# Minibinder mutations against Exiguobacterium flavodoxin

The target is flavodoxin from Exiguobacterium: MKLLIGYVSMSGNTEDIANLIRHTWQDAGHDVSISDDLESLRIEQFAEYDAVILGTYTWGDGDVPYEAEDFVYDLEESSLNGLPCAAFGSGDTDYPKYCAAVDTVEQAFQTAGANILVPALKIEFDPDTDEKKEACLAFAHTFLQQLEALKKVQPRG

The starting minibinder is: SRRRIRAAMRELIRRLRKFKREQSQEKEDLKAAYEEIGEEVAEELLEDPKDQEAFREEADAEFARMLRDRFH

Modelled complex:
């Protein structure tokens, strides 16, 4: 399957999550495209992929990063027509709006009519423990399981 | 000027990410790079002193958060 991972990362934590997911999907034999620049992505081309996941960190008062603001607005205004999607990201539990930007991306997917296959993945800092890595791998594997189930039920699209 | 401050924050982030990738991820090196890049971005992209001040306040807060995220 042809899969897209897009993300923004400042400290490297969200990037580390994205790479664990990419490696998992590539090892399963999928064609994975990955971008660390959300604004370079053309949303009208998302339909060329079998699935799209998006990752972000959270800053300010629970805000999407500045380098993602215009993209998230454009995503919210787009039409994804049931495209399989999910959101992920890193956060810091010392802040009251933990991973709120991930929820904003998930909501933008929902508003655009995407099919959210799995709950958003939220990791505190980088995925440096076995438990955090297992959560990333479980997210990646469960997403593929749901996507493959959709192909068997709706093979024409 | 909110648009201009947003553009300045984006450019700061872009240059700092480049520095991390190409030069150093060490904490003191990042602090020094942040100070230099922040001053350069403010001078290049913001003419209004109020915009420069608002940019610096926001940039300082977000850089401190980035350091905590990385070096906690």
């Amino acid at each position: 399957m042809k899969l897209l991972i897009g993300y923004v990362s400042m400290s490297g934590n969200t990037e580390d999550i994205a790479n664990l997911i990419r490696h998992t999907w590539q090892d399963a034999g999928h064609d994975v495209s990955i971008s660390d620049d959300l604004e370079s992505l053309r949303i009208e081309q998302f339909a060329e992929y079998d699935a799209v996941i998006l990752g972000t960190y959270t800053w300010g008062d629970g805000d999407v990063p500045y380098e993602a603001e215009d993209f998230v607005y454009d995503l919210e205004e787009s039409s994804l027509n049931g495209l399989p999607c999910a959101a992920f990201g890193s956060g810091d539990t010392d802040y009251p709006k933990y991973c709120a930007a991930v929820d904003t991306v998930e909501q933008a997917f929902q508003t655009a009519g995407a099919n959210i296959l799995v709950p958003a993945l939220k990791i505190e800092f980088d995925p440096d423990t076995d438990e955090k890595k297992e959560a990333c791998l479980a997210f990646a594997h469960t997403f593929l399981q749901q996507l493959e189930a959709l192909k068997k039920v709706q093979p024409r699209g | 000027s909110r648009r201009r401050i947003r553009a300045a924050m984006r450019e700061l982030i872009r240059r700092l990410r480049k520095f991390k990738r190409e030069q150093s991820q060490e904490k003191e090196d990042l602090k020094a790079a942040y100070e230099e890049i922040g001053e350069e971005v403010a001078e290049e992209l913001l003419e209004d002193p109020k915009d420069q001040e608002a940019f610096r306040e926001e940039a300082d807060a977000e850089f401190a958060r980035m350091l905590r995220d990385r070096f906690h």

Every structure and binding outcome here is a computed prediction, not a measurement.

## p.Arg10Gly/p.Arg65Met

Q: Would p.Arg10Gly/p.Arg65Met be preferred over the starting design for engaging the target?

A: No, the start is predicted to bind better and remains the running best. The binder loses a positive charge from each of helices 1 and 3, but neither design is placed reliably on the target, so contacts cannot explain the result.

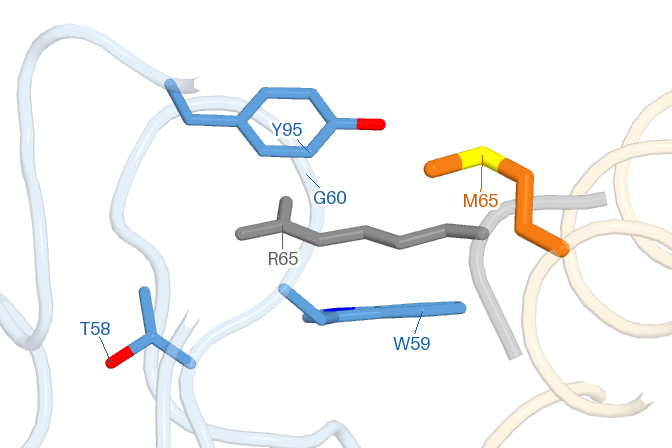
Binder p.Arg65Met (old side chain gray, new orange) with target Thr58, Trp59, Gly60 and Tyr95 (blue). Only one of the repeated predictions is pictured each time, with dashes for its possible hydrogen bonds; the text goes by what most predictions agree on, which may be fewer bonds.

## p.Glu58Trp

Q: Does p.Glu58Trp weaken binding?

A: Yes, it is predicted to. A bulky aromatic replaces an acid on helix 3. With both designs' positions on the target uncertain, the cause is unclear.

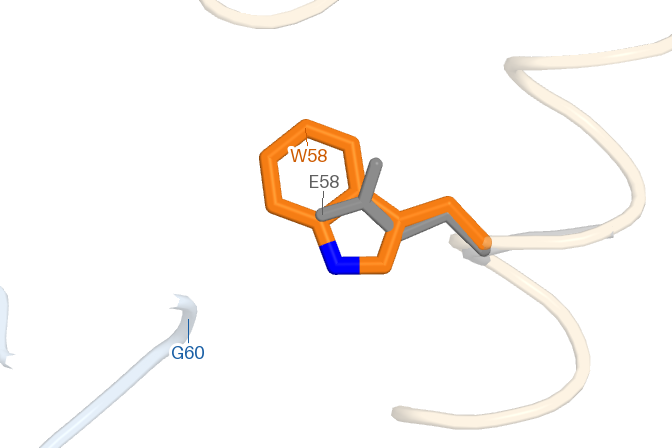
Binder p.Glu58Trp near target Gly60, with the old binder laid onto the new pose.

## p.Arg10Lys

Q: Suppose I introduce p.Arg10Lys. What happens to binding?

A: Predicted binding stays about the same, so the start is kept. Lysine preserves the positive charge, forms a salt bridge with target Glu39 and rests against target Tyr66. The start offers no dependable contacts for comparison.

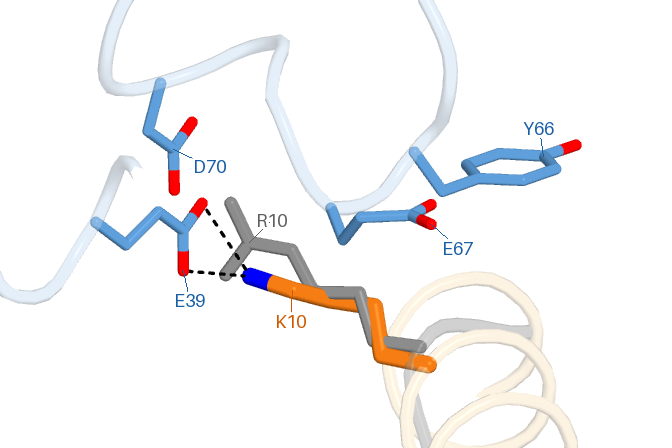
Binder p.Arg10Lys with target Glu39, Tyr66, Glu67 and Asp70.

## p.Arg17Lys/p.Arg65Gln

Q: Would p.Arg17Lys/p.Arg65Gln be preferred over the running best?

A: Yes, it is predicted to bind better and becomes the running best. The binder now has a defined position. On helix 1, its Lys17 lies against target Met10 and pairs with target Glu67. On helix 3, its Gln65 hydrogen-bonds to the backbone of target Thr58 and Gly60 and meets the rings of Trp59 and Tyr95.

A glutamine amide can both donate and accept hydrogen bonds, which plausibly suits this loop, though neither mutation can be credited alone.

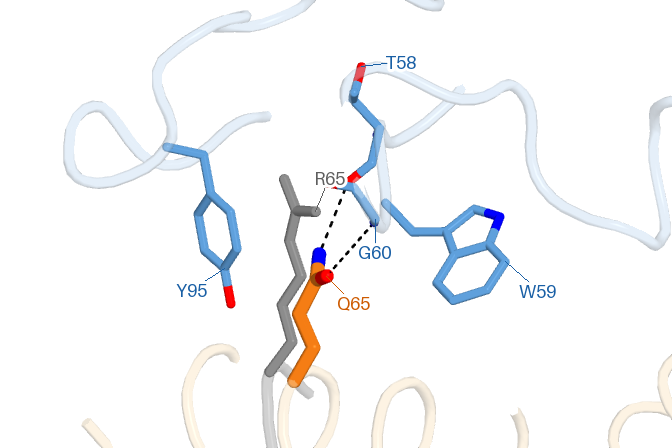
Binder p.Arg65Gln with target Thr58, Trp59, Gly60 and Tyr95.

## p.Glu58Asp/p.Arg68Val

Q: Does p.Glu58Asp/p.Arg68Val weaken binding?

A: Yes, sharply, in the prediction. Binder Glu58 normally hydrogen-bonds to target Tyr66, while binder Arg68 grazes target Tyr95. The shorter aspartate may not reach its partner, but this double helix 3 variant docks too uncertainly to tell.

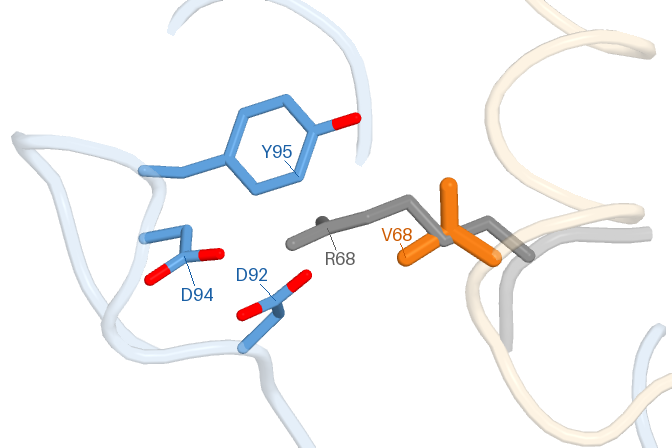
Binder p.Arg68Val laid onto the earlier pose, with target Asp92, Asp94 and Tyr95.

## p.Met9Arg/p.Glu58Asp

Q: What happens to binding if I introduce p.Met9Arg/p.Glu58Asp?

A: Predicted binding decreases greatly, and no reliable placement remains. In the running best, binder Met9 and Glu58 both contact target Tyr66, from helices 1 and 3. A second loss involving Asp58 casts suspicion on it without isolating it.

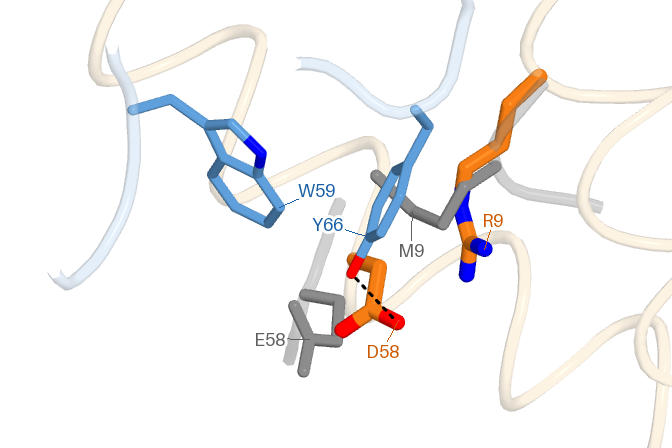
Binder p.Met9Arg/p.Glu58Asp with target Trp59 and Tyr66.

## p.Arg10Met/p.Glu62Asp

Q: Would p.Arg10Met/p.Glu62Asp engage the target better than the running best?

A: No, the running best is expected to bind far better. Its Arg10 forms salt bridges with target Glu39 and Asp70 and leans on Tyr66. Its Glu62, on helix 3, hydrogen-bonds to target Tyr57 and touches Trp59. Removing one side chain's charge or shortening the other could matter, but the variant's contacts cannot be assigned.

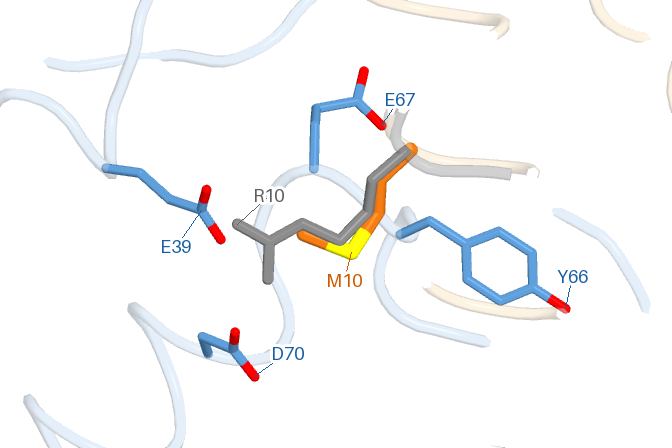
Binder p.Arg10Met laid onto the earlier pose, with target Glu39, Tyr66 and Asp70.

## p.Lys17Leu/p.Arg70Lys

Q: Does p.Lys17Leu/p.Arg70Lys weaken binding?

A: Yes, modelled binding is weaker. Binder Leu17 still meets target Met10 but cannot form the salt bridge with target Glu67. Late in helix 3, binder Lys70 settles against target Ser11, which arginine only brushes. The lost charge pair seems the likelier cause.

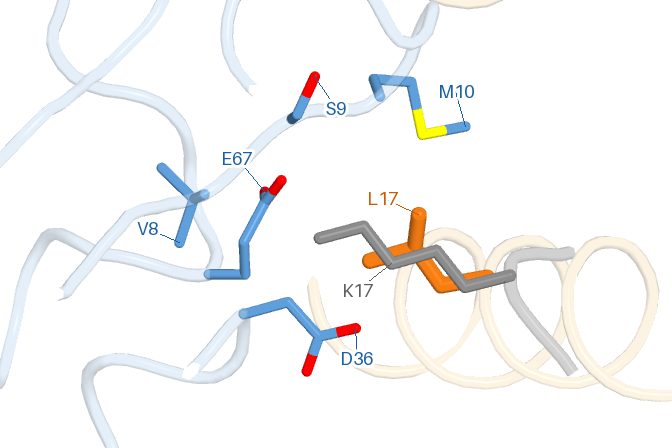
Binder p.Lys17Leu with target Met10, Asp36 and Glu67.

## p.Lys17Phe/p.Glu58Val

Q: Say I introduce p.Lys17Phe/p.Glu58Val. What happens to binding?

A: Computed binding falls steeply, and the binder's placement becomes uncertain. Neither hydrophobic replacement can supply the original polar link, binder Lys17 to target Glu67 or binder Glu58 to target Tyr66. Either loss may contribute.

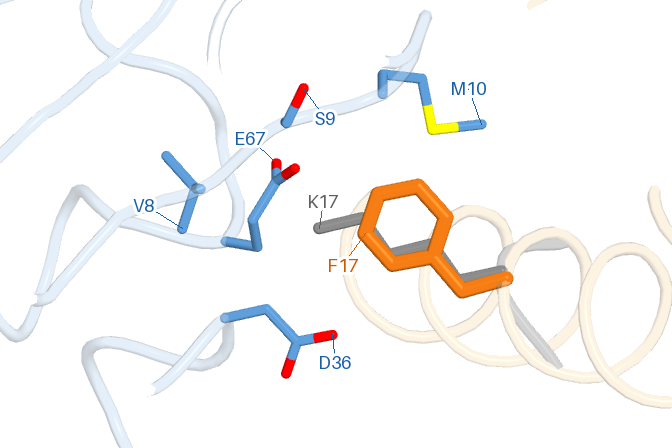
Binder p.Lys17Phe laid onto the earlier pose, with target Met10 and Glu67.

## p.Gln65Gly/p.Met66Phe

Q: Would p.Gln65Gly/p.Met66Phe be preferred over the running best?

A: No, the running best is predicted to bind far better. Glycine removes the amide that holds the backbone of target Thr58 and Gly60, and it may loosen helix 3. Phenylalanine replaces a methionine that lies against target Met10. The variant lacks a trustworthy pose, and the two effects cannot be separated here.

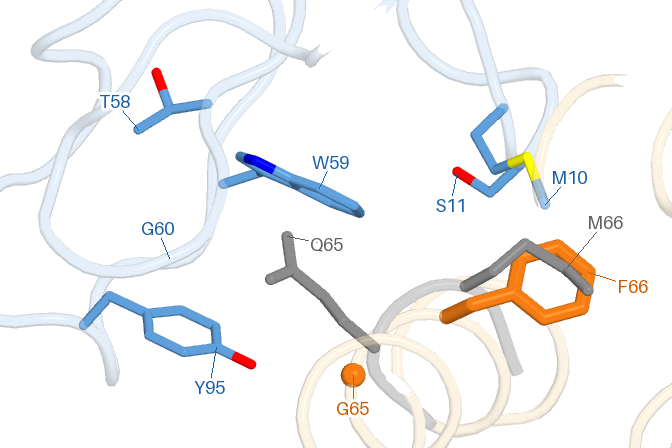
Binder p.Gln65Gly/p.Met66Phe with target Met10, Thr58, Trp59 and Gly60.

## p.Glu62Phe

Q: Does p.Glu62Phe weaken binding?

A: No, it greatly strengthens predicted binding and joins the running best. Binder Phe62 gives up a hydrogen bond to target Tyr57 and instead nestles against target Met10, Tyr57 and Trp59. This largely nonpolar patch probably suits a ring better than a carboxylate, which is costly to remove from water.

Elsewhere, binder Met66 gains a backbone hydrogen bond with target Ser11 and binder Arg68 closes in on target Tyr95, while binder Arg10 loses its salt bridge with target Asp70.

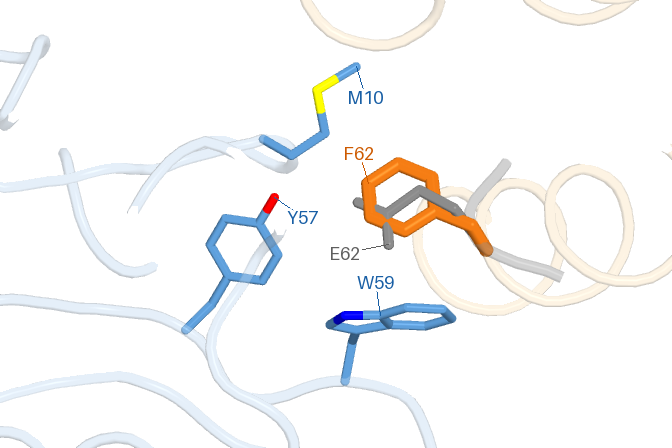
Binder p.Glu62Phe with target Met10, Tyr57 and Trp59.

## p.Lys17Glu/p.Arg70Pro

Q: What happens to binding with p.Lys17Glu/p.Arg70Pro?

A: Predicted binding drops sharply. Binder Glu17 still touches target Met10 but puts a negative charge beside target Glu67. Binder Pro70 only skims target Ser11 and may distort the end of helix 3, where binder Asp69 and His72 lose their links to target Asn13 and Phe125, respectively. Both mutations plausibly hurt.

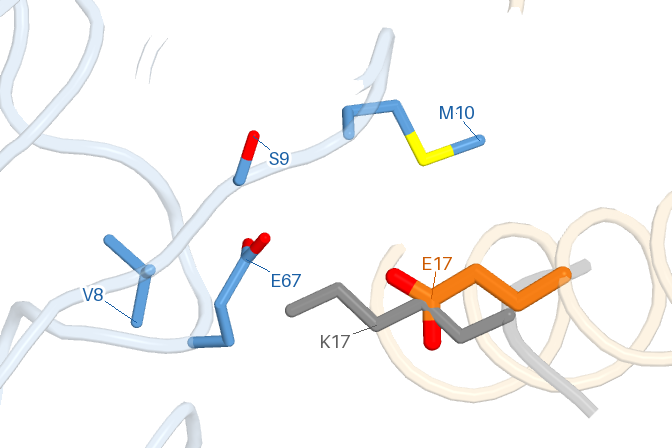
Binder p.Lys17Glu with target Met10 and Glu67.

## p.Met66Gly/p.Arg68Gly

Q: Would p.Met66Gly/p.Arg68Gly be favored over the running best?

A: No, the running best is modelled as binding far better. Binder position 66 loses its packing against target Met10, and position 68 loses salt bridges with target Asp92 and Asp94 as well as contact with Tyr95. The binder shifts, and its Phe62 also leaves target Met10. Missing side chains and a floppier helix could both be responsible.

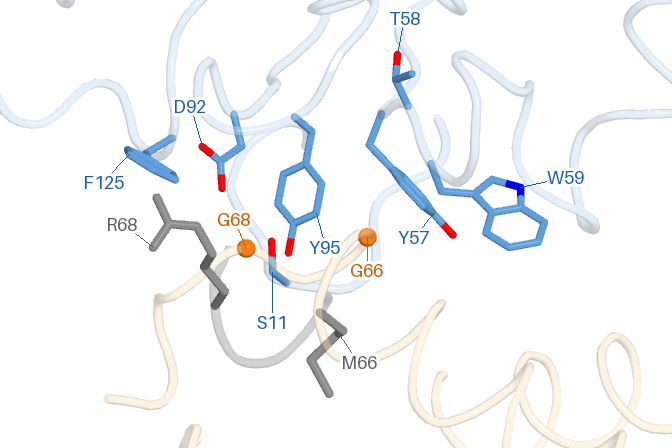
Binder p.Met66Gly/p.Arg68Gly with target Ser11, Trp59, Asp92 and Tyr95.

## p.Lys17Asn

Q: Does p.Lys17Asn weaken binding?

A: Yes, it is predicted to. The short, neutral asparagine scarcely reaches target Ser9 and Met10 and makes no salt bridge with target Glu67. Binder Arg68 also loses packing against target Asp94 and Tyr95. This single mutation suggests that lysine's combination of reach and charge matters.

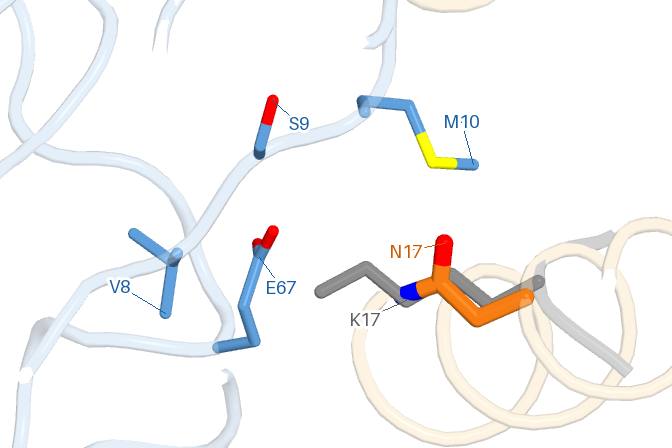
Binder p.Lys17Asn with target Ser9, Met10 and Glu67.

## p.Ile13Lys/p.Lys20Tyr

Q: Suppose I introduce p.Ile13Lys/p.Lys20Tyr. What happens to binding?

A: Predicted binding decreases. On helix 1, binder Lys13 gives up isoleucine's contact with target Tyr66, but touches target Met10, hydrogen-bonds to Tyr57 and pairs with Glu67. Binder Tyr20 keeps the hydrogen bond to target Met10's backbone and adds packing there.

Meanwhile, binder Lys17 switches from target Glu67 to Asp36, and binder Leu16 leaves target Met10. The new contacts may displace more useful ones.

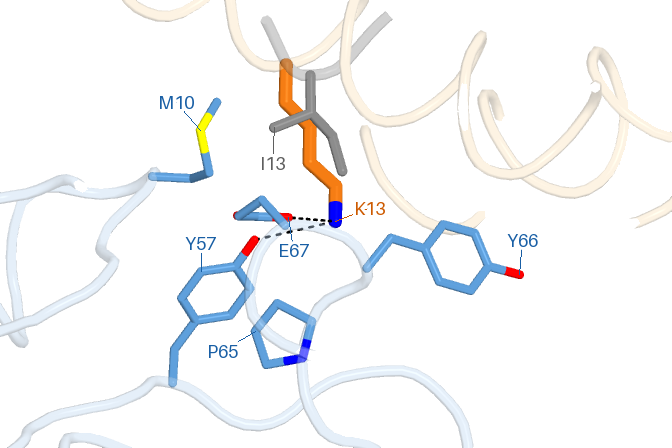
Binder p.Ile13Lys with target Met10, Tyr57, Tyr66 and Glu67.

## p.Met66Phe/p.Arg70Lys

Q: Would p.Met66Phe/p.Arg70Lys be preferred over the running best?

A: Yes, it is predicted to bind better, and both mutations carry forward. Binder Phe66 keeps methionine's contacts and adds packing against target Ser11, which binder position 70 touches before and after. The ring may cover this loop more fully, although its effect is not isolated. Both mutations appear in earlier losing designs, where their partners may have been the problem.

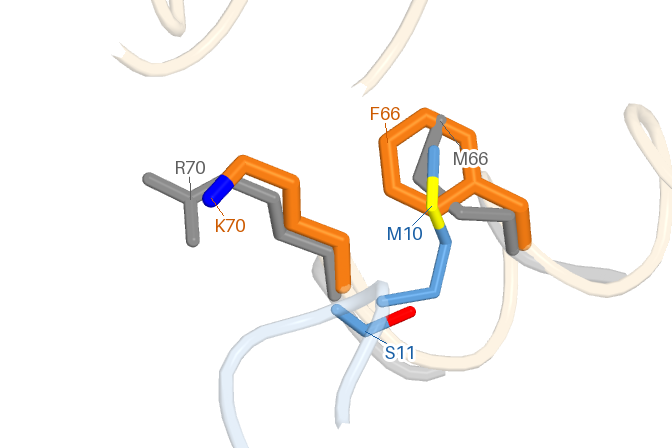
Binder p.Met66Phe/p.Arg70Lys with target Met10 and Ser11.

## p.Met9Asp/p.Phe62Ile

Q: Does p.Met9Asp/p.Phe62Ile weaken binding?

A: Yes, the predicted loss is large. Binder Ile62 touches target Trp59 and Tyr66 but lacks phenylalanine's contacts with target Met10 and Tyr57. Binder Asp9 still meets target Tyr66, now placing a charge against the ring. Both changes probably reduce the hydrophobic fit.

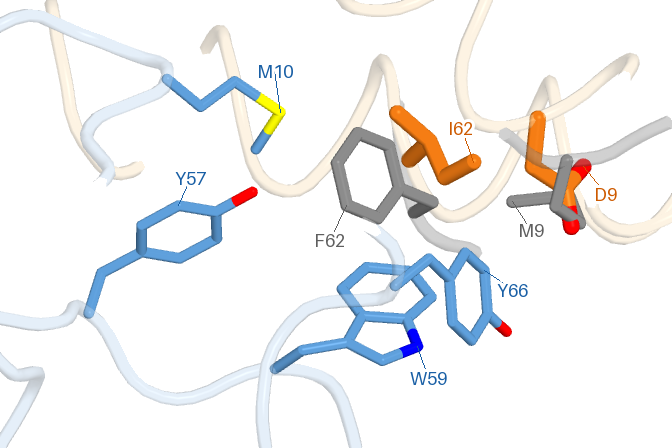
Binder p.Met9Asp/p.Phe62Ile with target Met10, Tyr57, Trp59 and Tyr66.

## p.Arg17Lys/p.Glu62Phe/p.Arg65Gln/p.Met66Phe/p.Arg70Lys

Together, these mutations make the best design overall, with a confidently modelled interface and far better predicted binding than the start.

Its sequence is: SRRRIRAAMRELIRRLKKFKREQSQEKEDLKAAYEEIGEEVAEELLEDPKDQEAFREEADAFFAQFLRDKFH

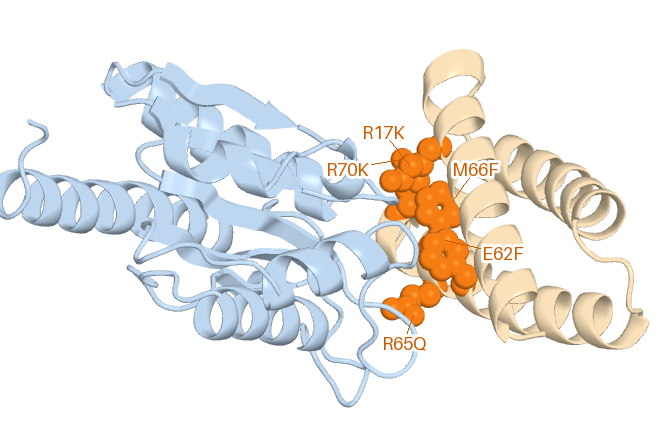
The final complex, with the target pale blue, the binder pale orange and side chains that differ from the start as orange spheres.

## What this target wants from a binder

The predictions favor a hydrophobic center built from binder helices 1 and 3. The clearest preference is phenylalanine at binder position 62, against target Met10, Tyr57 and Trp59. Binder Phe66 and Leu16 add cover for target Met10, while binder Met9 and Ile13 meet target Tyr66.

Around that center, they favor long polar side chains, especially binder Lys17 opposite target Glu67. Evidence from paired mutations also supports binder Gln65 at the target's Thr58–Gly60 backbone, binder Glu58 at target Tyr66, and positive charges at binder positions 10 and 68, facing target Glu39 and Asp92/Asp94, respectively.

They disfavor neutral or acidic replacements for binder Lys17. Less certainly, they argue against shortening binder Glu58, adding charge at binder positions 9 or 13, and putting glycine or proline into the contacting helices.